Client: What are we starting from, and how does it sit on the target?

Consultant: The target is an IS200/IS605 family transposase from a Chloroflexota bacterium, possibly just one domain of it.

Target sequence: MGNERVYGHVTFHPYQRSEALWEEVEDYFYELAADVATRLGFEIIEMVAMPDHVHLLLCMPPWLKVVDVIGQIKGYSARRILQGYPELRGDMKSPGFWAAGYHFVRHTEASLPKVLRYIETQKARGGLE

The starting design is a 63-residue minibinder: QEYEAEKLQTKEELESVLEYAKRYGEKDKFARFVYHEFFGFSEDATQDEIIARLEEYVEEKPQ

Structure prediction before any mutation:
Amino acid sequence: MGNERVYGHVTFHPYQRSEALWEEVEDYFYELAADVATRLGFEIIEMVAMPDHVHLLLCMPPWLKVVDVIGQIKGYSARRILQGYPELRGDMKSPGFWAAGYHFVRHTEASLPKVLRYIETQKARGGLE
Amino acid sequence: QEYEAEKLQTKEELESVLEYAKRYGEKDKFARFVYHEFFGFSEDATQDEIIARLEEYVEEKPQ
């Protein structure tokens, strides 16, 4: 019936929390995440990549499984980033670009503004440098 | 008080939060923000306190 949208915030980071998300890789990640959103039919409300981690604020229909959405974002972006920037493999003896796991927490519309303000604060701080 | 993050999460999602806390719950600034603002931990809660409480939440979840 009128099913509730699922809101959540996820973070994950490159293997060993390396600072692999520099300017060009960051921009490419944004494109890749947007591609996944289009293909699976969810919305990215906000995304911020810092050199050593990413934040995504997601809104999805309730029939999408969170594990599948995040798995597609991580798997697709890892493959494309390493294809586009093979020099990142130079220091890797790891199984992939991203560290295993992620931190996902569901939110409500009521709790969402506090998360958005936190992310905006991080972007302003990063932008000042 | 109506919003309590542990009640909103599925058991699988709480298990993921617990695993993340075990790895990064001492130093990850965003994770600590989430523990404080949405799970109700004090800002100076130790990693061990966070893990212990999250384990209780996981055990309390049906499936």

All structures and outcomes here are computed predictions, and real binding may differ.

The binder's opening loop and first helix lie along the target's strand from H103 to R106 and the loop before it. Binder Y3, Q9, S16 and R23 hydrogen-bond to the target's backbone there. The second helix sets F30, F33 and F38 against a surface that includes target H9, H55, K114, V115 and Y118. Binder E13, D28 and E37 form salt bridges with target R106, R17 and K114, respectively.

Client: Each trial modifies the best design so far, the incumbent. What does K29P do in the second helix?

Consultant: Predicted binding stays about the same, so the incumbent stands. Binder K29 only grazes target Y118, while proline rests against target E129. Proline can strain a helix, but is often tolerated near the beginning of one, as here.

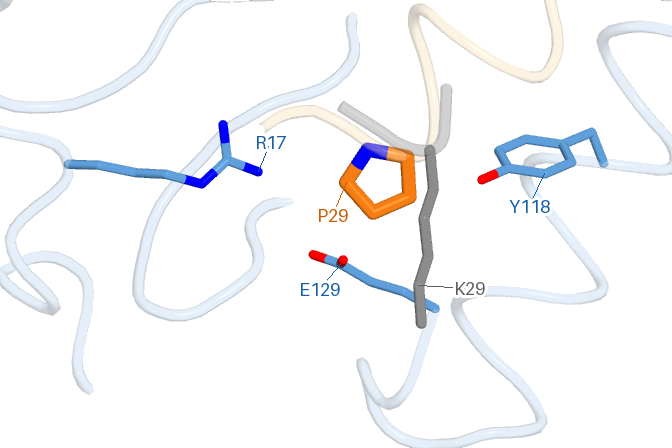
K29P with target R17, Y118 and E129, showing the old side chain in gray, the new one in orange and target residues in blue. Each close-up shows one of several predicted models, with close polar atoms joined by dashes; the text follows the consensus of the predictions, so the two can differ.

Client: And F33L, further along that helix?

Consultant: That is expected to hurt, and it is dropped. Binder F33 lies against K114 and Y118 on a target helix, and with leucine the binder cannot be placed reliably. Leucine is still hydrophobic, so the site may need the breadth of an aromatic ring.

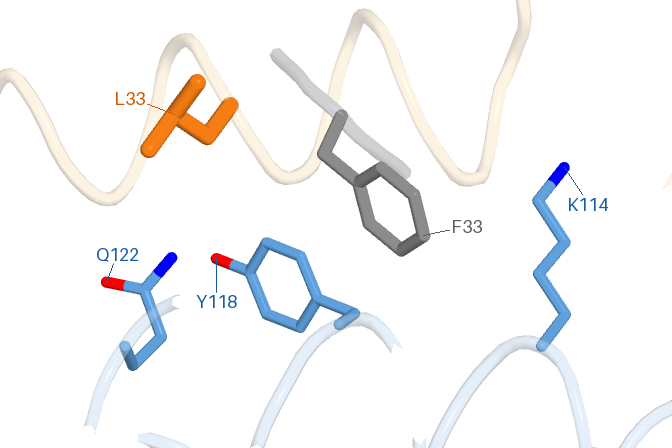
F33L with target K114, Y118 and Q122.

Client: What about Y24F together with F39L?

Consultant: The pair is a predicted loss and is set aside. Binder Y24 touches and hydrogen-bonds to target H13, and F39 contacts target V105. Phenylalanine lacks the hydroxyl for that bond, and leucine offers less surface than a ring. Either could matter, but the variant's position is too uncertain to show what happens.

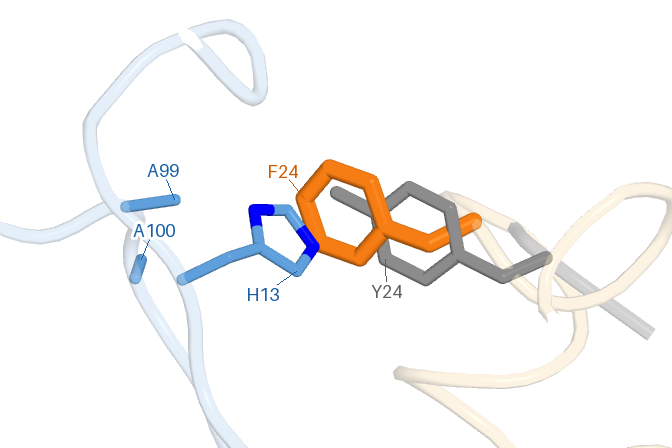
Y24F with target H13, A99 and A100.

Client: How do Q9G and Y24S fare?

Consultant: That design is predicted to bind far worse, so neither is kept. Binder Q9 lies against target V105 and R106 and bonds to the R106 backbone. Glycine removes its side chain and loosens the loop, while serine removes the ring beside target H13. No dependable arrangement emerges, and the two effects cannot be separated.

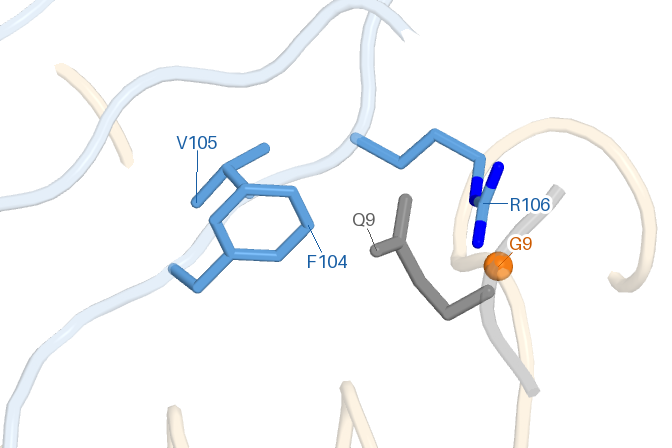
Q9G with target F104, V105 and R106.

Client: What comes of Y3P with F33W?

Consultant: A predicted gain, and both enter the incumbent. Binder Y3 bonds to the backbone of target R106 and touches T108 and S111, whereas proline makes no lasting contact. Binder W33 keeps target K114 and Y118 and also reaches V115. The larger ring plausibly covers this helix better, which fits the leucine result, though proline's share is unknown.

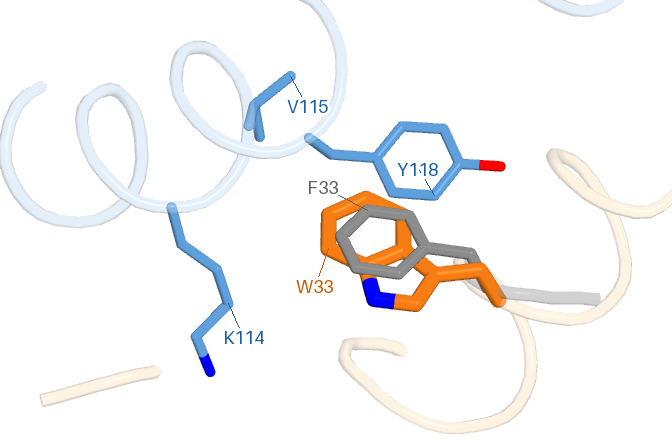
F33W with target K114, V115 and Y118.

Client: What happens with S16M and K29S?

Consultant: They are expected to hurt and are not adopted. Binder S16, in the first helix, hydrogen-bonds to the backbone of target Y102. Methionine leans against Y102 but loses the bond. Binder S29 only brushes target Y118, as lysine does, so the lost bond is the likelier cause.

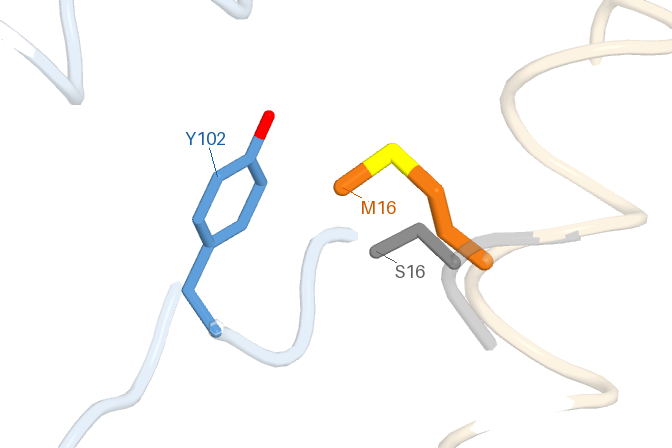
S16M with target Y102.

Client: And S16N alone?

Consultant: This is a large predicted gain and becomes the incumbent. Binder N16 retains the bond to the backbone of target Y102 and also nestles against that residue. Binder Y24 gains a bond to the backbone of target A100 as well. The short amide seems to supply both the polar grip of serine and the close contact of methionine.

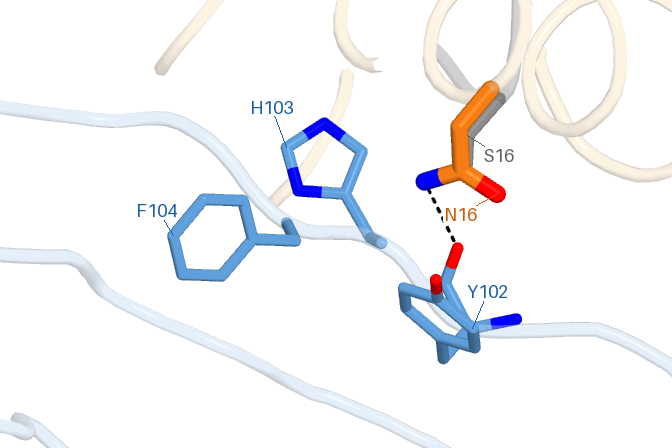
S16N with target Y102, H103 and F104.

Client: Where does Q9M with N16A lead?

Consultant: To a large predicted loss, leaving the incumbent unchanged. The outgoing binder residues bond to the target's backbone, Q9 at R106 and N16 at Y102. Neither new side chain can offer a comparable hydrogen bond, and the binder's placement becomes doubtful. This trial cannot apportion the loss.

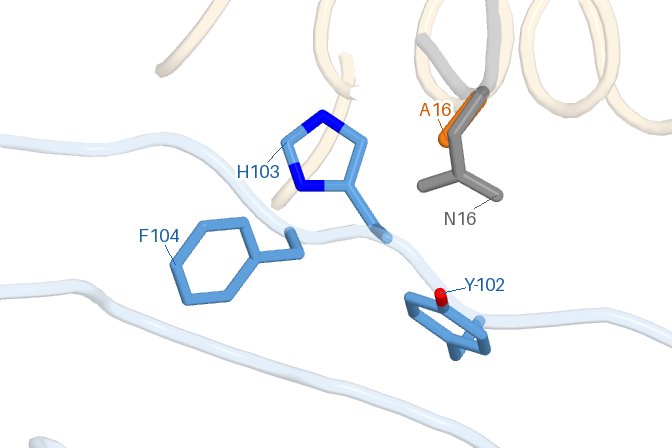
N16A with target Y102, H103 and F104, the variant laid onto the earlier design's pose.

Client: What about E12F and Y35L, one in each helix?

Consultant: The variant is predicted to bind much worse and is discarded. Binder E12 and Y35 only skim target V67 and H103, respectively, and their replacements hold no stable contact. Yet the whole binder shifts. Its N16 leaves target Y102, and its Q9 leaves V105. Binder Y20 picks up target H9 and V105, and binder R23 bonds to target H13, apparently without compensating. One or both of the original residues may help hold the binder in position.

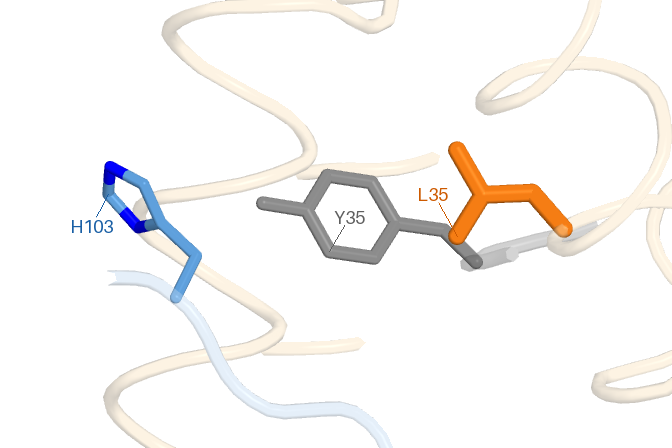
Y35L with target H103.

Client: How does R23H do?

Consultant: It is expected to hurt badly, so arginine stays. In the incumbent, binder R23 has only a glancing contact with target A100, and histidine has no consistent partner. Binder Y24 loses its bond to the A100 backbone, although binder N16 gains one to the backbone of target F104. Arginine may support its neighbor's grip, but these contacts hardly explain so large an effect.

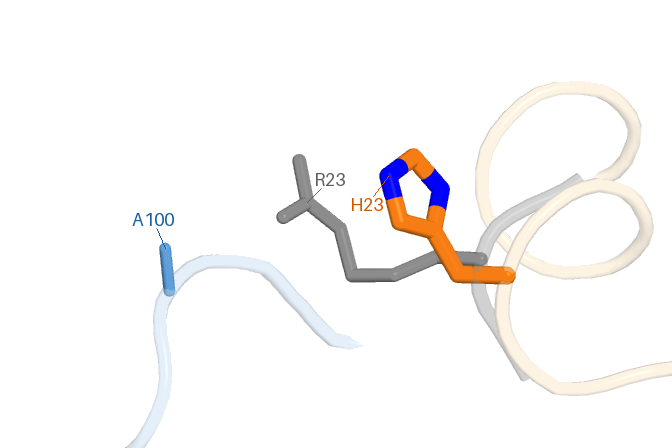
R23H with target A100.

Client: And E2Q with N16H?

Consultant: Together they give a large predicted loss and are left out. Binder E2 lightly touches target S111 and K114, and glutamine gives up both that contact and the negative charge. Binder H16 still touches and hydrogen-bonds to target Y102, but no longer to its backbone. That suggests the particular bond matters, though E2Q may contribute.

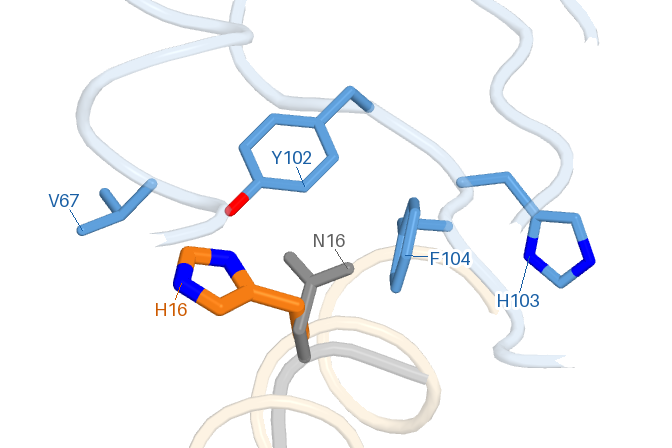
N16H with target V67, Y102, H103 and F104.

Client: What does L8A do in the opening loop?

Consultant: It is predicted to bind worse, so leucine remains. Binder L8 spreads across target R106, H107 and T108, while alanine just reaches R106. Binder E13 gains contact with target R106, and F38 with S111, but that does not seem to replace leucine's nonpolar bulk.

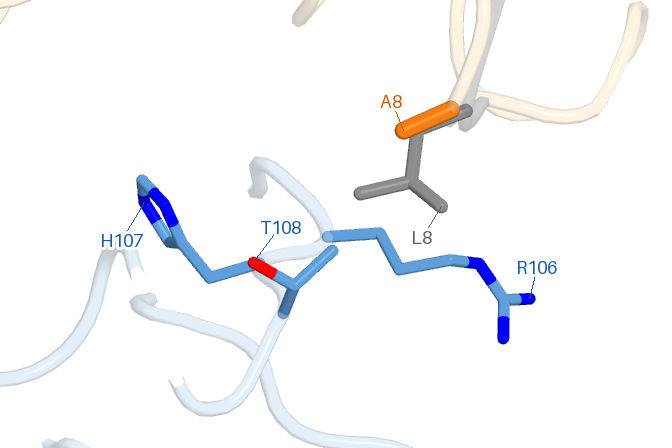
L8A with target R106, H107 and T108.

Client: What about N16A by itself?

Consultant: The predicted loss is large, and N16 is retained. A methyl group cannot reproduce its bond to the backbone of target Y102, and the binder has no reliable placement. This substitution could alone account for the earlier result with Q9M, so the effect of that methionine remains open.

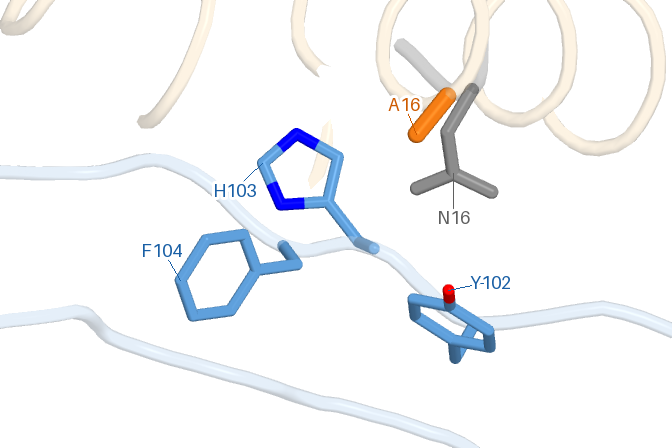
N16A with target Y102, H103 and F104, the variant laid onto the earlier design's pose.

Client: How do Q9E and Y20K turn out?

Consultant: They are expected to hurt severely, and the incumbent holds. Glutamate resembles binder Q9 in shape, but its side chain cannot donate a hydrogen bond to the backbone of target R106. Lysine replaces the ring of binder Y20, which rests on target Y102 and H103, with a flexible charged chain. Both explanations are tentative, since the variant's position is unresolved.

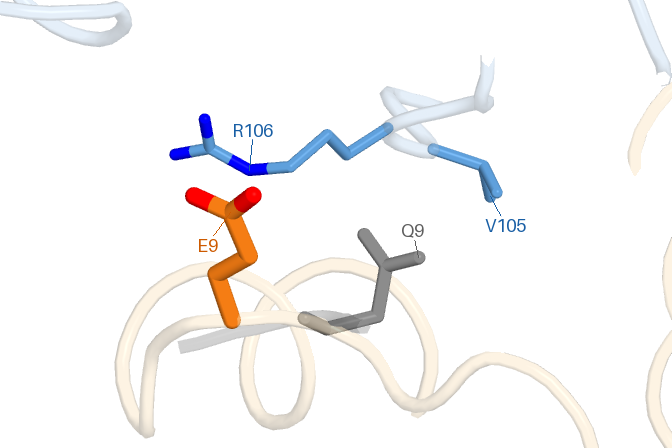
Q9E with target V105 and R106, the variant laid onto the earlier design's pose.

Client: And L8K with F30W?

Consultant: A predicted loss, so neither carries forward. Binder K8 keeps only target T108, giving up R106 and H107, perhaps because its charge is unwelcome near arginine. Binder W30 preserves the contacts of F30 with target H9, T11, H55, H103 and Y118, and adds a bond to H103. Binder A31 also meets H103. Given the L8A result, losing leucine is the likelier cause, but tryptophan is untested alone.

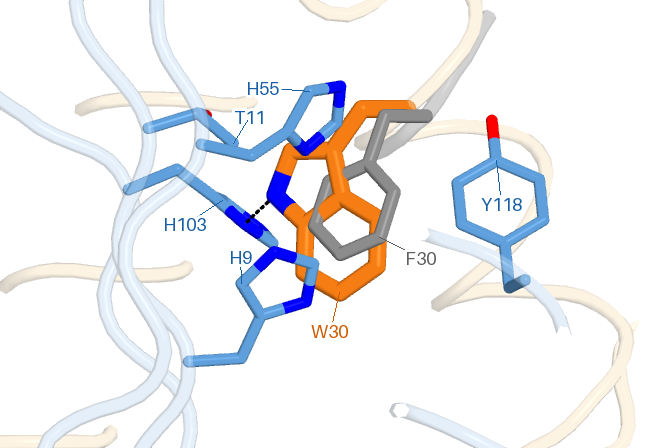
F30W with target H9, T11, H55, H103 and Y118.

Client: What do V17I and V34T bring?

Consultant: They are expected to help, and both join the incumbent. Binder V17, by now only skirting target F104 and V105, becomes an isoleucine that rests against target H103. Binder T34, similar in size to valine, exchanges a nonpolar contact with H103 for a hydrogen bond. Binder A31 also meets H103, and Y20 extends to target H13 and G101. Histidine accepts both close packing and polar partners, which may explain the pair's benefit.

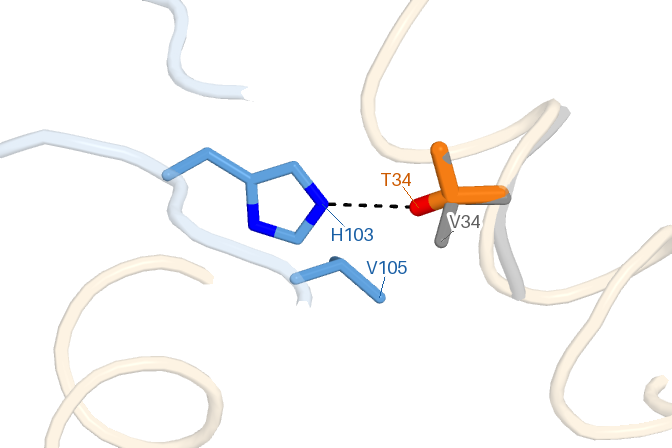
V34T with target H103 and V105.

Client: What about K7R and K27N, both in loops?

Consultant: No real change is predicted, and the incumbent stays. Neither binder position engages the target persistently, before or after. Binder I17 loses contact with target H103, and Y20 with G101, which cautions against crediting those particular contacts with much.

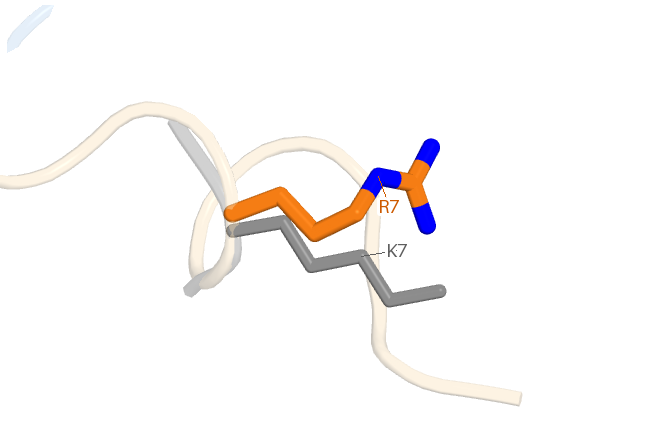
K7R, with no target residue close enough to be drawn.

Client: Which design comes out best overall?

Consultant: The one carrying Y3P, S16N, V17I, F33W and V34T, predicted to bind far better than the start, with a confidently modelled interface.

Its sequence is: QEPEAEKLQTKEELENILEYAKRYGEKDKFARWTYHEFFGFSEDATQDEIIARLEEYVEEKPQ

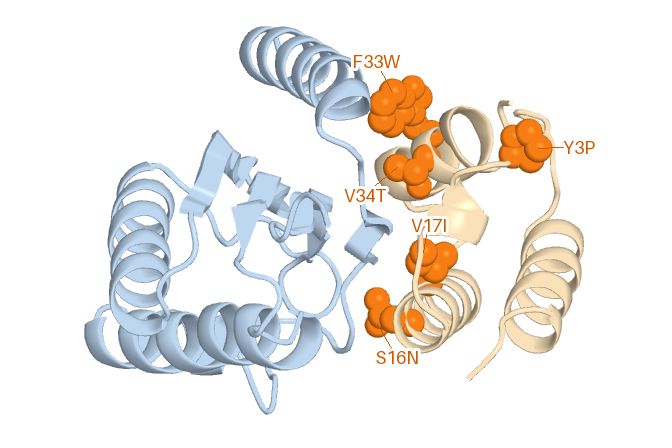
The final complex, with the target pale blue, the binder pale orange and side chains that differ from the start as orange spheres.

Client: So what does this target want from a binder?

Consultant: The predictions most clearly favor asparagine at binder position 16, gripping the backbone of target Y102. They also favor leucine at 8, over target R106 to T108, and a broad aromatic at 33, against target K114, V115 and Y118. Arginine at 23 is preferred to histidine, for less obvious reasons.

Evidence from paired substitutions supports keeping binder Q9 at the R106 backbone, Y20 and Y24 near target H13 and the loop from A100 to Y102, and I17 with T34 around target H103. Binder F30, F38 and F39 supply further aromatic contact, while the salt bridges from E13, D28 and E37 persist but are untested.

The predictions argue against shrinking binder position 8 or 33, giving up the backbone bond from 16, or assuming that residues with little target contact, such as E12, R23 and Y35, are free to change. Binder positions 7, 27 and 29 look more tolerant, at least of the substitutions tried.